Q: The target is a winged helix-turn helix domain-containing protein from Methanobrevibacter: MVGRKQIHLKQHLSTKEIEDLLNEYNYYYKIYLRLLFIRMIDKGEKLDYVCELLDITIPTGYNWLNAYNEGGFEGLKPKFAGGRPSKLSTEQFLKLKELIEEKVDNGEKLSRKDVHKLIIEEFNVDYSLKRVGEIIRKCGFNYNKAYPFLYKAT

The starting design is a 63-residue minibinder: MDEEFRRFRAIHRAQSERLRKLVEESGASEEDRRSADAVIAAHREAVERIFEKHERFRRRREQ

Predicted starting complex, target first:
Amino acid sequence: MVGRKQIHLKQHLSTKEIEDLLNEYNYYYKIYLRLLFIRMIDKGEKLDYVCELLDITIPTGYNWLNAYNEGGFEGLKPKFAGGRPSKLSTEQFLKLKELIEEKVDNGEKLSRKDVHKLIIEEFNVDYSLKRVGEIIRKCGFNYNKAYPFLYKAT
Amino acid sequence: MDEEFRRFRAIHRAQSERLRKLVEESGASEEDRRSADAVIAAHREAVERIFEKHERFRRRREQ
């Protein structure tokens, strides 16, 4: 249903729309942080100092510097924008599916929360737990209240 | 350099206020409002830490 289009009524935002706003907010923060990093390096600050200041690891700092040198601002953007989307790319989805299959086949018991953490750690995408459940089913797995661990769907 | 940090802080504050206002005016659930507040607070803390560290380092350079 399309929302109401009235000048004097408050917008009602769904949980998904709130999630999207939070992702956009996080994305812009990350862009500005990267821009500040580059400007400090450009003005002659040492990389290790800048990394300490911005609470990033030195390898991350080198990754940002190399990305900027290779592709400028476009190369520097978080994966969300080019970049870090509110969604996994097709390639990231396929890799996630492989990671989950490997863990389940090895006998690991994965909950929805475990998959949420995995997606953040591997792909830097922060879905709601509801969305993670949808992703799990897309990967060919299920879970339920009685058995909250992933198993292959038939 | 101080101007760059001041601009960074100002842009982040403006974006934070815009987000808070949108969520508050949206009639969002209490859970969704708390989630947005937590995200905004975490980023504010991170930005303030960056400013605090920058000021400490600048003072050491001027000694």
């Amino acid at each position: 249903m399309v929302g109401r289009k009235q000048i004097h009524l408050k917008q009602h935002l769904s949980t998904k729309e709130i999630e999207d706003l939070l992702n956009e907010y996080n994305y812009y923060y990350k862009i500005y942080l990267r821009l500040l990093f580059i400007r400090m390096i450009d003005k002659g600050e040492k990389l290790d100092y800048v990394c300490e200041l911005l609470d990033i690891t030195i390898p991350t700092g080198y990754n940002w510097l190399n990305a900027y040198n290779e592709g400028g601002f476009e190369g520097l953007k978080p994966k969300f924008a080019g970049g870090r989307p509110s969604k996994l790319s097709t390639e990231q989805f396929l890799k996630l599916k492989e990671l989950i299959e490997e863990k389940v086949d090895n006998g690991e018991k994965l909950s929805r929360k475990d998959v949420h953490k995995l997606i953040i750690e591997e792909f830097n995408v922060d879905y709601s737990l509801k969305r993670v459940g949808e992703i799990i089913r897309k990967c060919g797995f299920n879970y339920n209240k009685a058995y909250p661990f992933l198993y292959k769907a038939t | 350099m101080d101007e760059e940090f001041r601009r960074f802080r100002a842009i982040h504050r403006a974006q934070s206020e815009r987000l808070r206002k949108l969520v508050e005016e949206s009639g969002a659930s209490e859970e969704d409002r708390r989630s947005a507040d937590a995200v905004i607070a975490a980023h504010r803390e991170a930005v303030e830490r960056i400013f605090e560290k920058h000021e400490r380092f600048r003072r050491r350079r001027e000694q």

How does it sit?

A: Its two helices lie against a largely helical surface. Binder Phe5 and Phe8 cover a hydrophobic patch around target Leu36, both helices meet target Tyr25, and salt bridges form with target Arg39, Glu45 and Asp55. All structures and binding effects here are computed, not measured.

Q: What happens with the binder replacements E4D+S26G+D32M?

A: Binder Glu4 pairs with target Arg39, Ser26 touches target Leu13, and Asp32 hydrogen-bonds to target Thr15 beside Ile18. Predicted affinity falls. Asp4 adds a salt bridge to target Lys43 and Gly26 a backbone bond to Leu13, but Met32 loses the hydrogen bond, which may outweigh both.

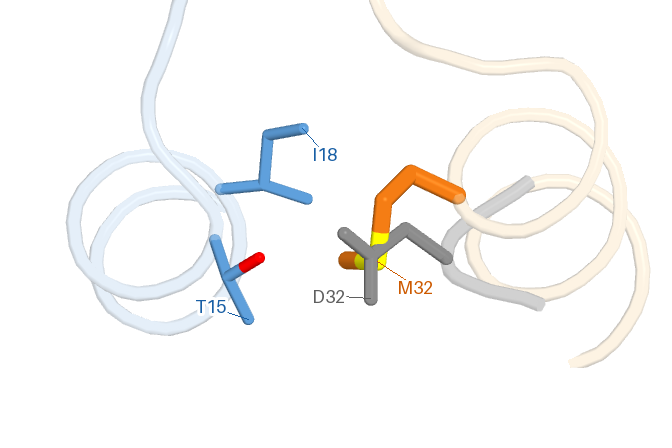
D32M beside target Thr15 and Ile18, with the old side chain gray, the new one orange and target residues blue. Throughout, dashed lines are the polar contacts of just the one model drawn; the text follows the consensus of the predictions, so the two can differ.

Q: And L22I+H43L+K53R?

A: Binder Leu22 grazes target Leu13 and Leu21, His43 hydrogen-bonds to target Asn26, and Lys53 engages target Asp55 and the Glu52 backbone. Predicted affinity is far lower, with no reliable placement of the binder. Disrupted polar contacts could be responsible.

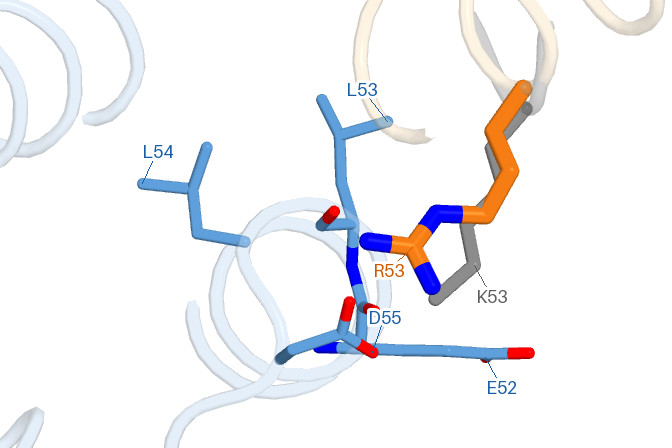
K53R laid onto the earlier design's pose, near target Glu52 and Asp55.

Q: What about A46V+K53R?

A: Binder Ala46 only brushes target Tyr29, while Lys53 pairs with target Asp55. Again predicted affinity falls steeply and the pose is uncertain. Suspicion rests on the shared arginine, which keeps lysine's charge but changes its reach and shape.

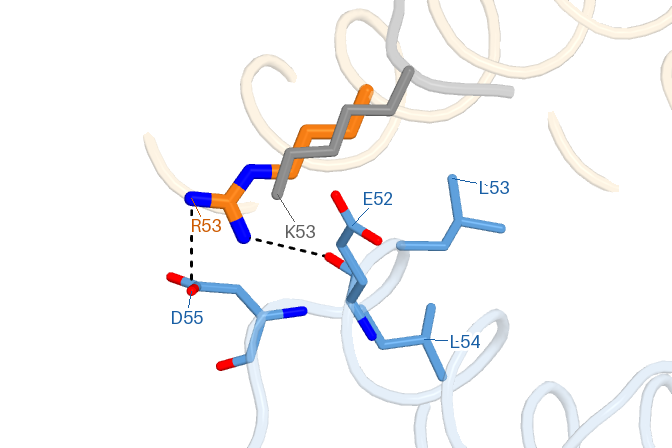
K53R near target Glu52, Leu53, Leu54 and Asp55.

Q: How does F8L+S16A+K53R+F57L fare?

A: Besides Lys53, this changes binder Phe8, nestled among target Tyr29, Tyr32, Leu33 and Leu36; Ser16, bonded to target Tyr25; and Phe57, against target Tyr49. Predicted affinity is much lower. No dependable pose emerges, though losing two aromatic rings plausibly costs packing.

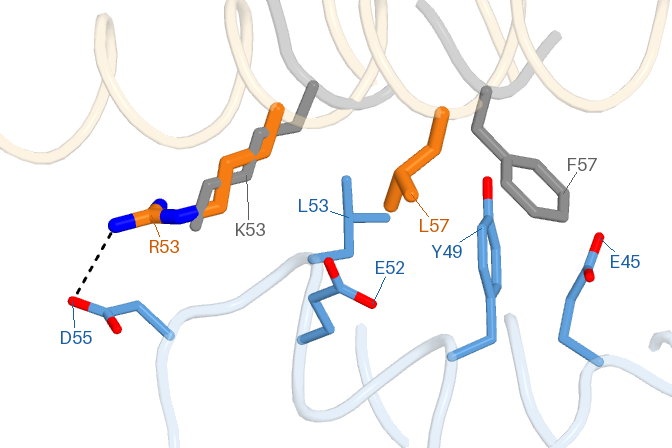
K53R and F57L near target Tyr49, Glu52 and Asp55.

Q: What does D32S+I40T do?

A: Binder Asp32 bonds to target Thr15, and Ile40 rests on target Tyr25. Predicted affinity falls sharply, leaving the arrangement unresolved. Serine may be a poor substitute for the carboxylate, and threonine offers less nonpolar surface.

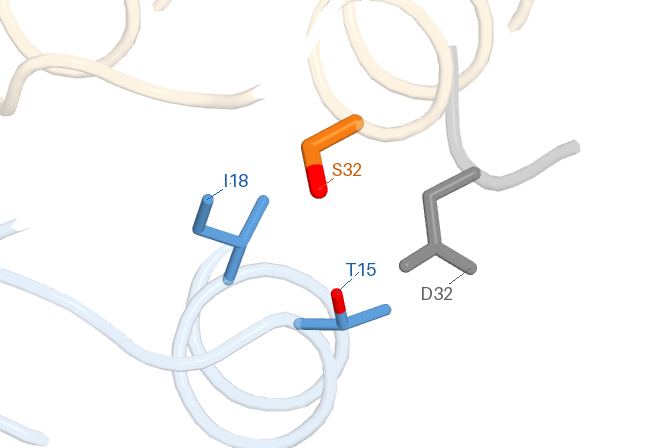
D32S beside target Thr15 and Ile18.

Q: And E4P+S16R+V47I+K53Y?

A: Binder Glu4, Ser16 and Lys53 make polar contacts with target Arg39, Tyr25 and Asp55 respectively; Val47 skims target Tyr29. This design has far lower predicted affinity and no trustworthy pose. It removes two salt-bridging side chains, and proline may disturb the helix.

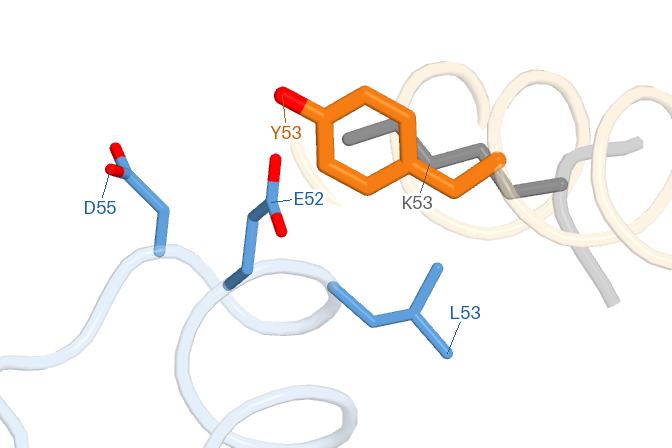
K53Y near target Glu52, Leu53 and Asp55.

Q: What about E4D+S35R?

A: The parent sequence is still the original, with Glu4 on target Arg39 and Ser35 just reaching target Leu22. Predicted affinity rises, and both replacements carry forward. Binder Asp4 pairs with target Arg39 and Lys43, while Arg35 lies along target Leu22 and pairs with Glu19. Better charge matching probably helps, though neither replacement is tested alone.

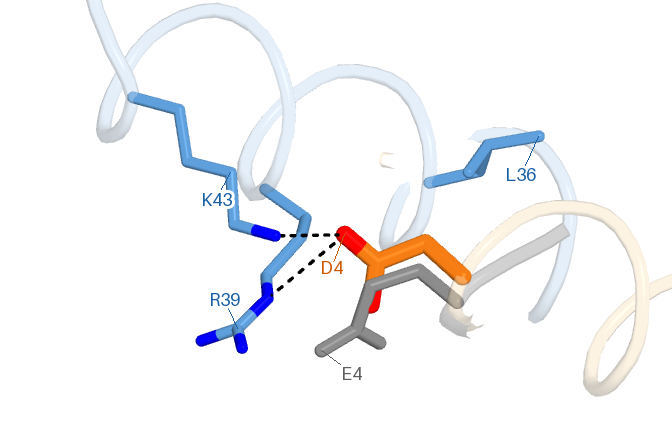
E4D near target Leu36, Arg39 and Lys43.

Q: From there, what does D32F+R49H do?

A: Binder Asp32 bonds to target Thr15, and Arg49 now pairs with target Asp55. Predicted affinity falls a long way, and the binder cannot be placed with confidence. Giving up both polar interactions is a likely cause.

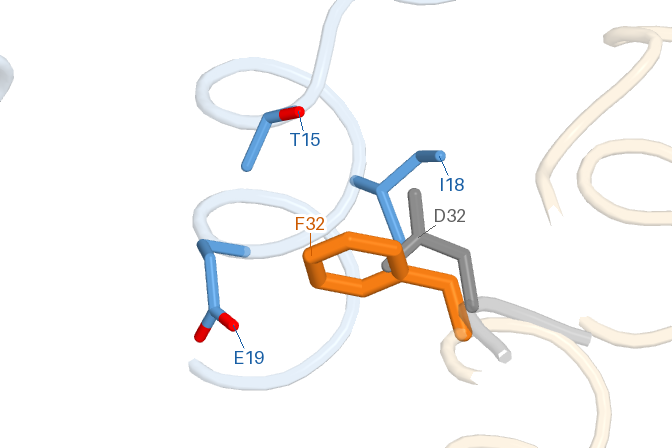
D32F near target Thr15, Ile18 and Glu19.

Q: And F8M+R49K+F57L?

A: Binder Phe8 contacts target Tyr32, Leu33 and Leu36, Arg49 meets target Asp55, and Phe57 meets target Tyr49. The result is much lower predicted affinity. Leu57 keeps its partner and adds target Glu52, but Met8 loses Tyr32, and neither binder Lys49 nor Lys53 pairs with Asp55. Both losses may matter.

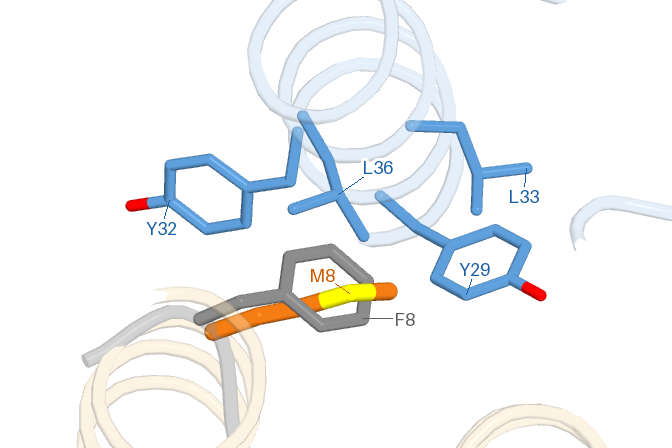
F8M among target Tyr29, Tyr32, Leu33 and Leu36.

Q: How about L22I+S26G+A36V+V39Q?

A: Binder Leu22 and Ser26 touch target Leu21 and Leu13 respectively. Binder Ala36 hardly reaches target Leu22, which Val39 contacts along with target Tyr25. Predicted affinity is higher, making this the parent sequence. Val36 fits against target Ile18 and Leu22, Gln39 adds target Asn26, and binder Gly27 gains a backbone bond to target Leu13. Fuller hydrophobic packing and a better seated loop may share the credit.

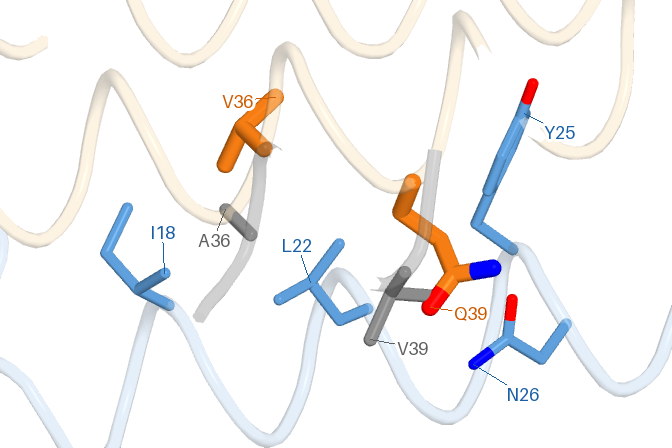
V39Q and A36V near target Ile18, Leu22, Tyr25 and Asn26.

Q: What comes of L19M+G27Q+D32L?

A: Binder Leu19 touches target Tyr25, while Gly27 and Asp32 bond to target Leu13 and Thr15 respectively. Predicted affinity falls. Met19 adds packing and Gln27 a backbone bond, but leucine cannot supply Asp32's hydrogen bond, a loss that seems hard to offset.

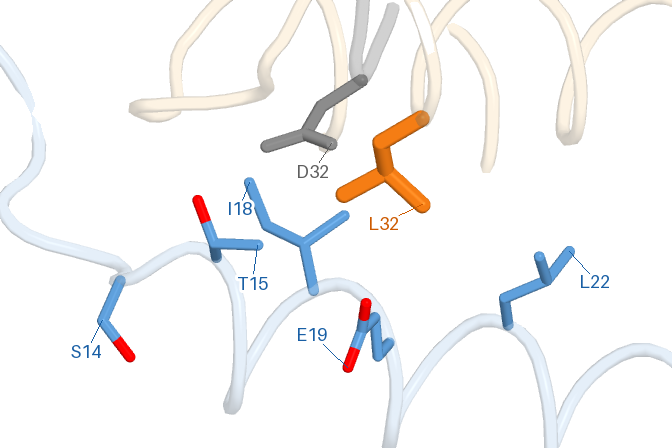
D32L near target Thr15, Ile18 and Glu19.

Q: And I11F+H54Y?

A: Binder Ile11 sits on target Tyr32, and His54 grazes target Tyr49 and Leu53. Predicted affinity is about the same, so the parent sequence stays. Phe11 also reaches target Tyr28, but binder Phe8 loses target Leu33, perhaps an even trade. Tyr54 remains peripheral.

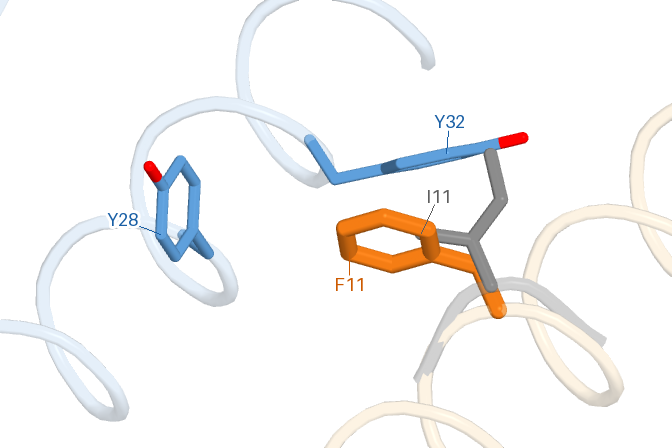
I11F beside target Tyr28 and Tyr32.

Q: What about E31G+H43R+H54Y?

A: Binder Glu31 has no steady partner, His54 has only glancing contacts, and His43 bonds to target Asn26 beside Tyr25 and Tyr29. Predicted affinity holds level, and nothing carries forward. Arg43 keeps that bond and Tyr54 settles on target Leu53, possibly balancing contacts that binder His12 and Gln39 lose.

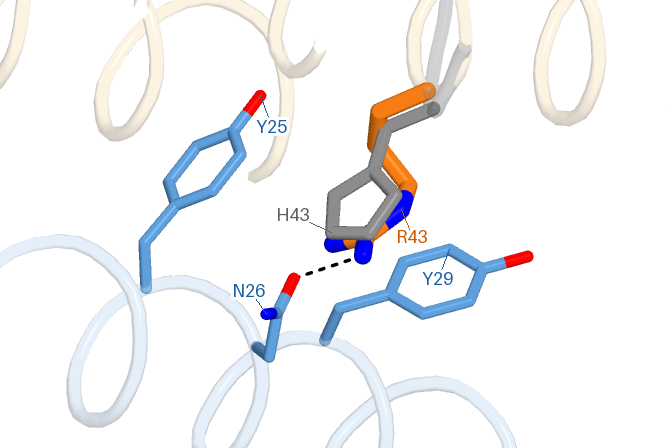
H43R near target Tyr25, Asn26 and Tyr29.

Q: How does D4E+S29R+R61H compare?

A: Binder Asp4 pairs with target Arg39 and Lys43; Ser29 and Arg61 lack stable contacts here. With predicted affinity essentially unchanged, the parent sequence stands. Arg29 bonds to target Thr15, while Glu4 keeps only the Arg39 salt bridge, so gains and losses may cancel.

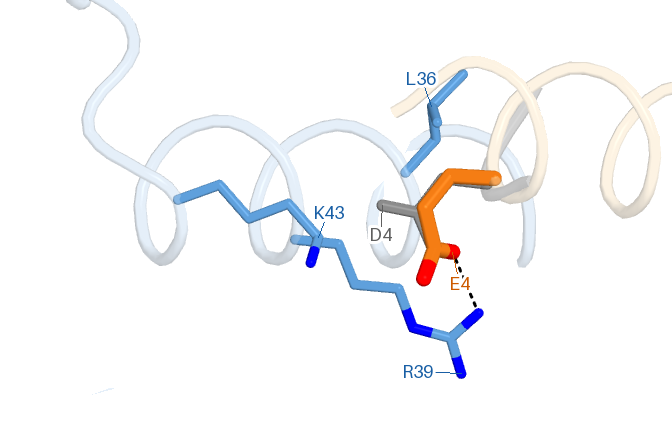
D4E near target Leu36, Arg39 and Lys43.

Q: And S16V+G27I+Q39W?

A: Binder Ser16 bonds to target Tyr25, Gly27 to target Leu13, and Gln39 touches target Leu22, Tyr25 and Asn26. Predicted affinity scarcely moves, and these are not kept. Trp39 retains the same partners. Ile27 adds contacts with target Lys10, Gln11 and His12, perhaps offsetting lost hydrogen bonds to Tyr25.

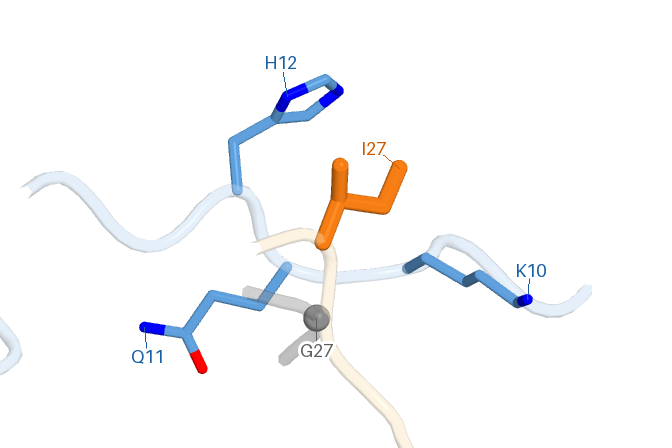
G27I near target Lys10, Gln11 and His12.

Q: What happens with F5L+H12N+H43R?

A: Binder Phe5 touches target Leu36, Met40 and Leu53. Binder His12 and His43 both lean on target Tyr29, bonding to target Tyr25 and Asn26 respectively. Predicted affinity rises, and all three are kept. Leu5 retains Leu36 and Met40, Asn12 retains Tyr29, and Arg43 bonds to the Tyr25 backbone. Several contacts disappear too, so the gain has no clear structural explanation.

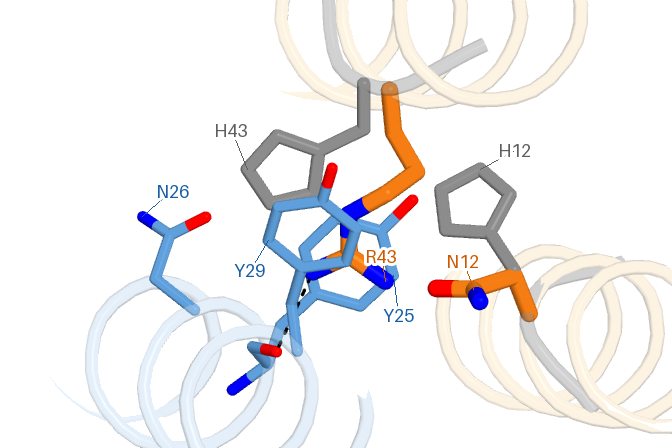
H43R and H12N near target Tyr25, Asn26 and Tyr29.

Q: Which design comes out best overall?

A: The one carrying E4D+F5L+H12N+L22I+S26G+S35R+A36V+V39Q+H43R, with a confidently modelled interface and far higher predicted affinity than the start: MDEDLRRFRAINRAQSERLRKIVEEGGASEEDRRRVDAQIAARREAVERIFEKHERFRRRREQ

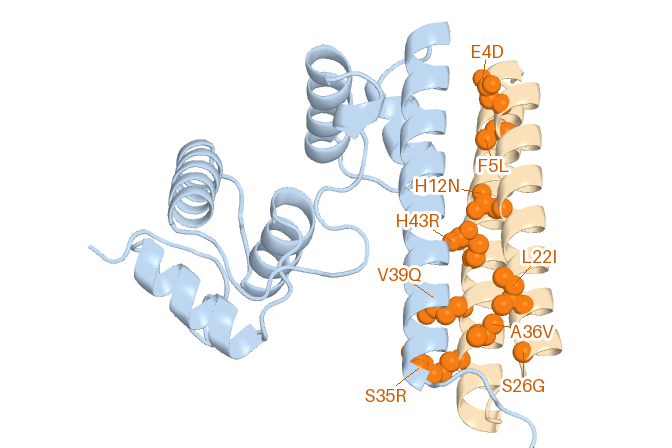
The final complex, with the target pale blue, the binder pale orange and side chains that differ from the start as orange spheres.

Q: What does this target want from a binder?

A: The predictions favor aromatic Phe8 in the target's Tyr32, Leu33 and Leu36 patch, Phe57 against target Tyr49, Asp32 hydrogen-bonded to target Thr15, and Lys53 paired with target Asp55. Every design replacing any of these has lower predicted affinity, although always alongside other changes.

They also favor an acidic binder residue 4 near target Arg39 and Lys43, Arg35 and a compact hydrophobic Val36 over target Leu22, and a residue 43 that can both pack and hydrogen-bond, such as histidine or arginine. Binder positions 11, 39 and 54 appear more tolerant. They argue against replacing Asp32, trading Phe8 and Phe57 for nonaromatic side chains, or assuming arginine can stand in for Lys53. Extra contacts alone do not guarantee higher predicted affinity.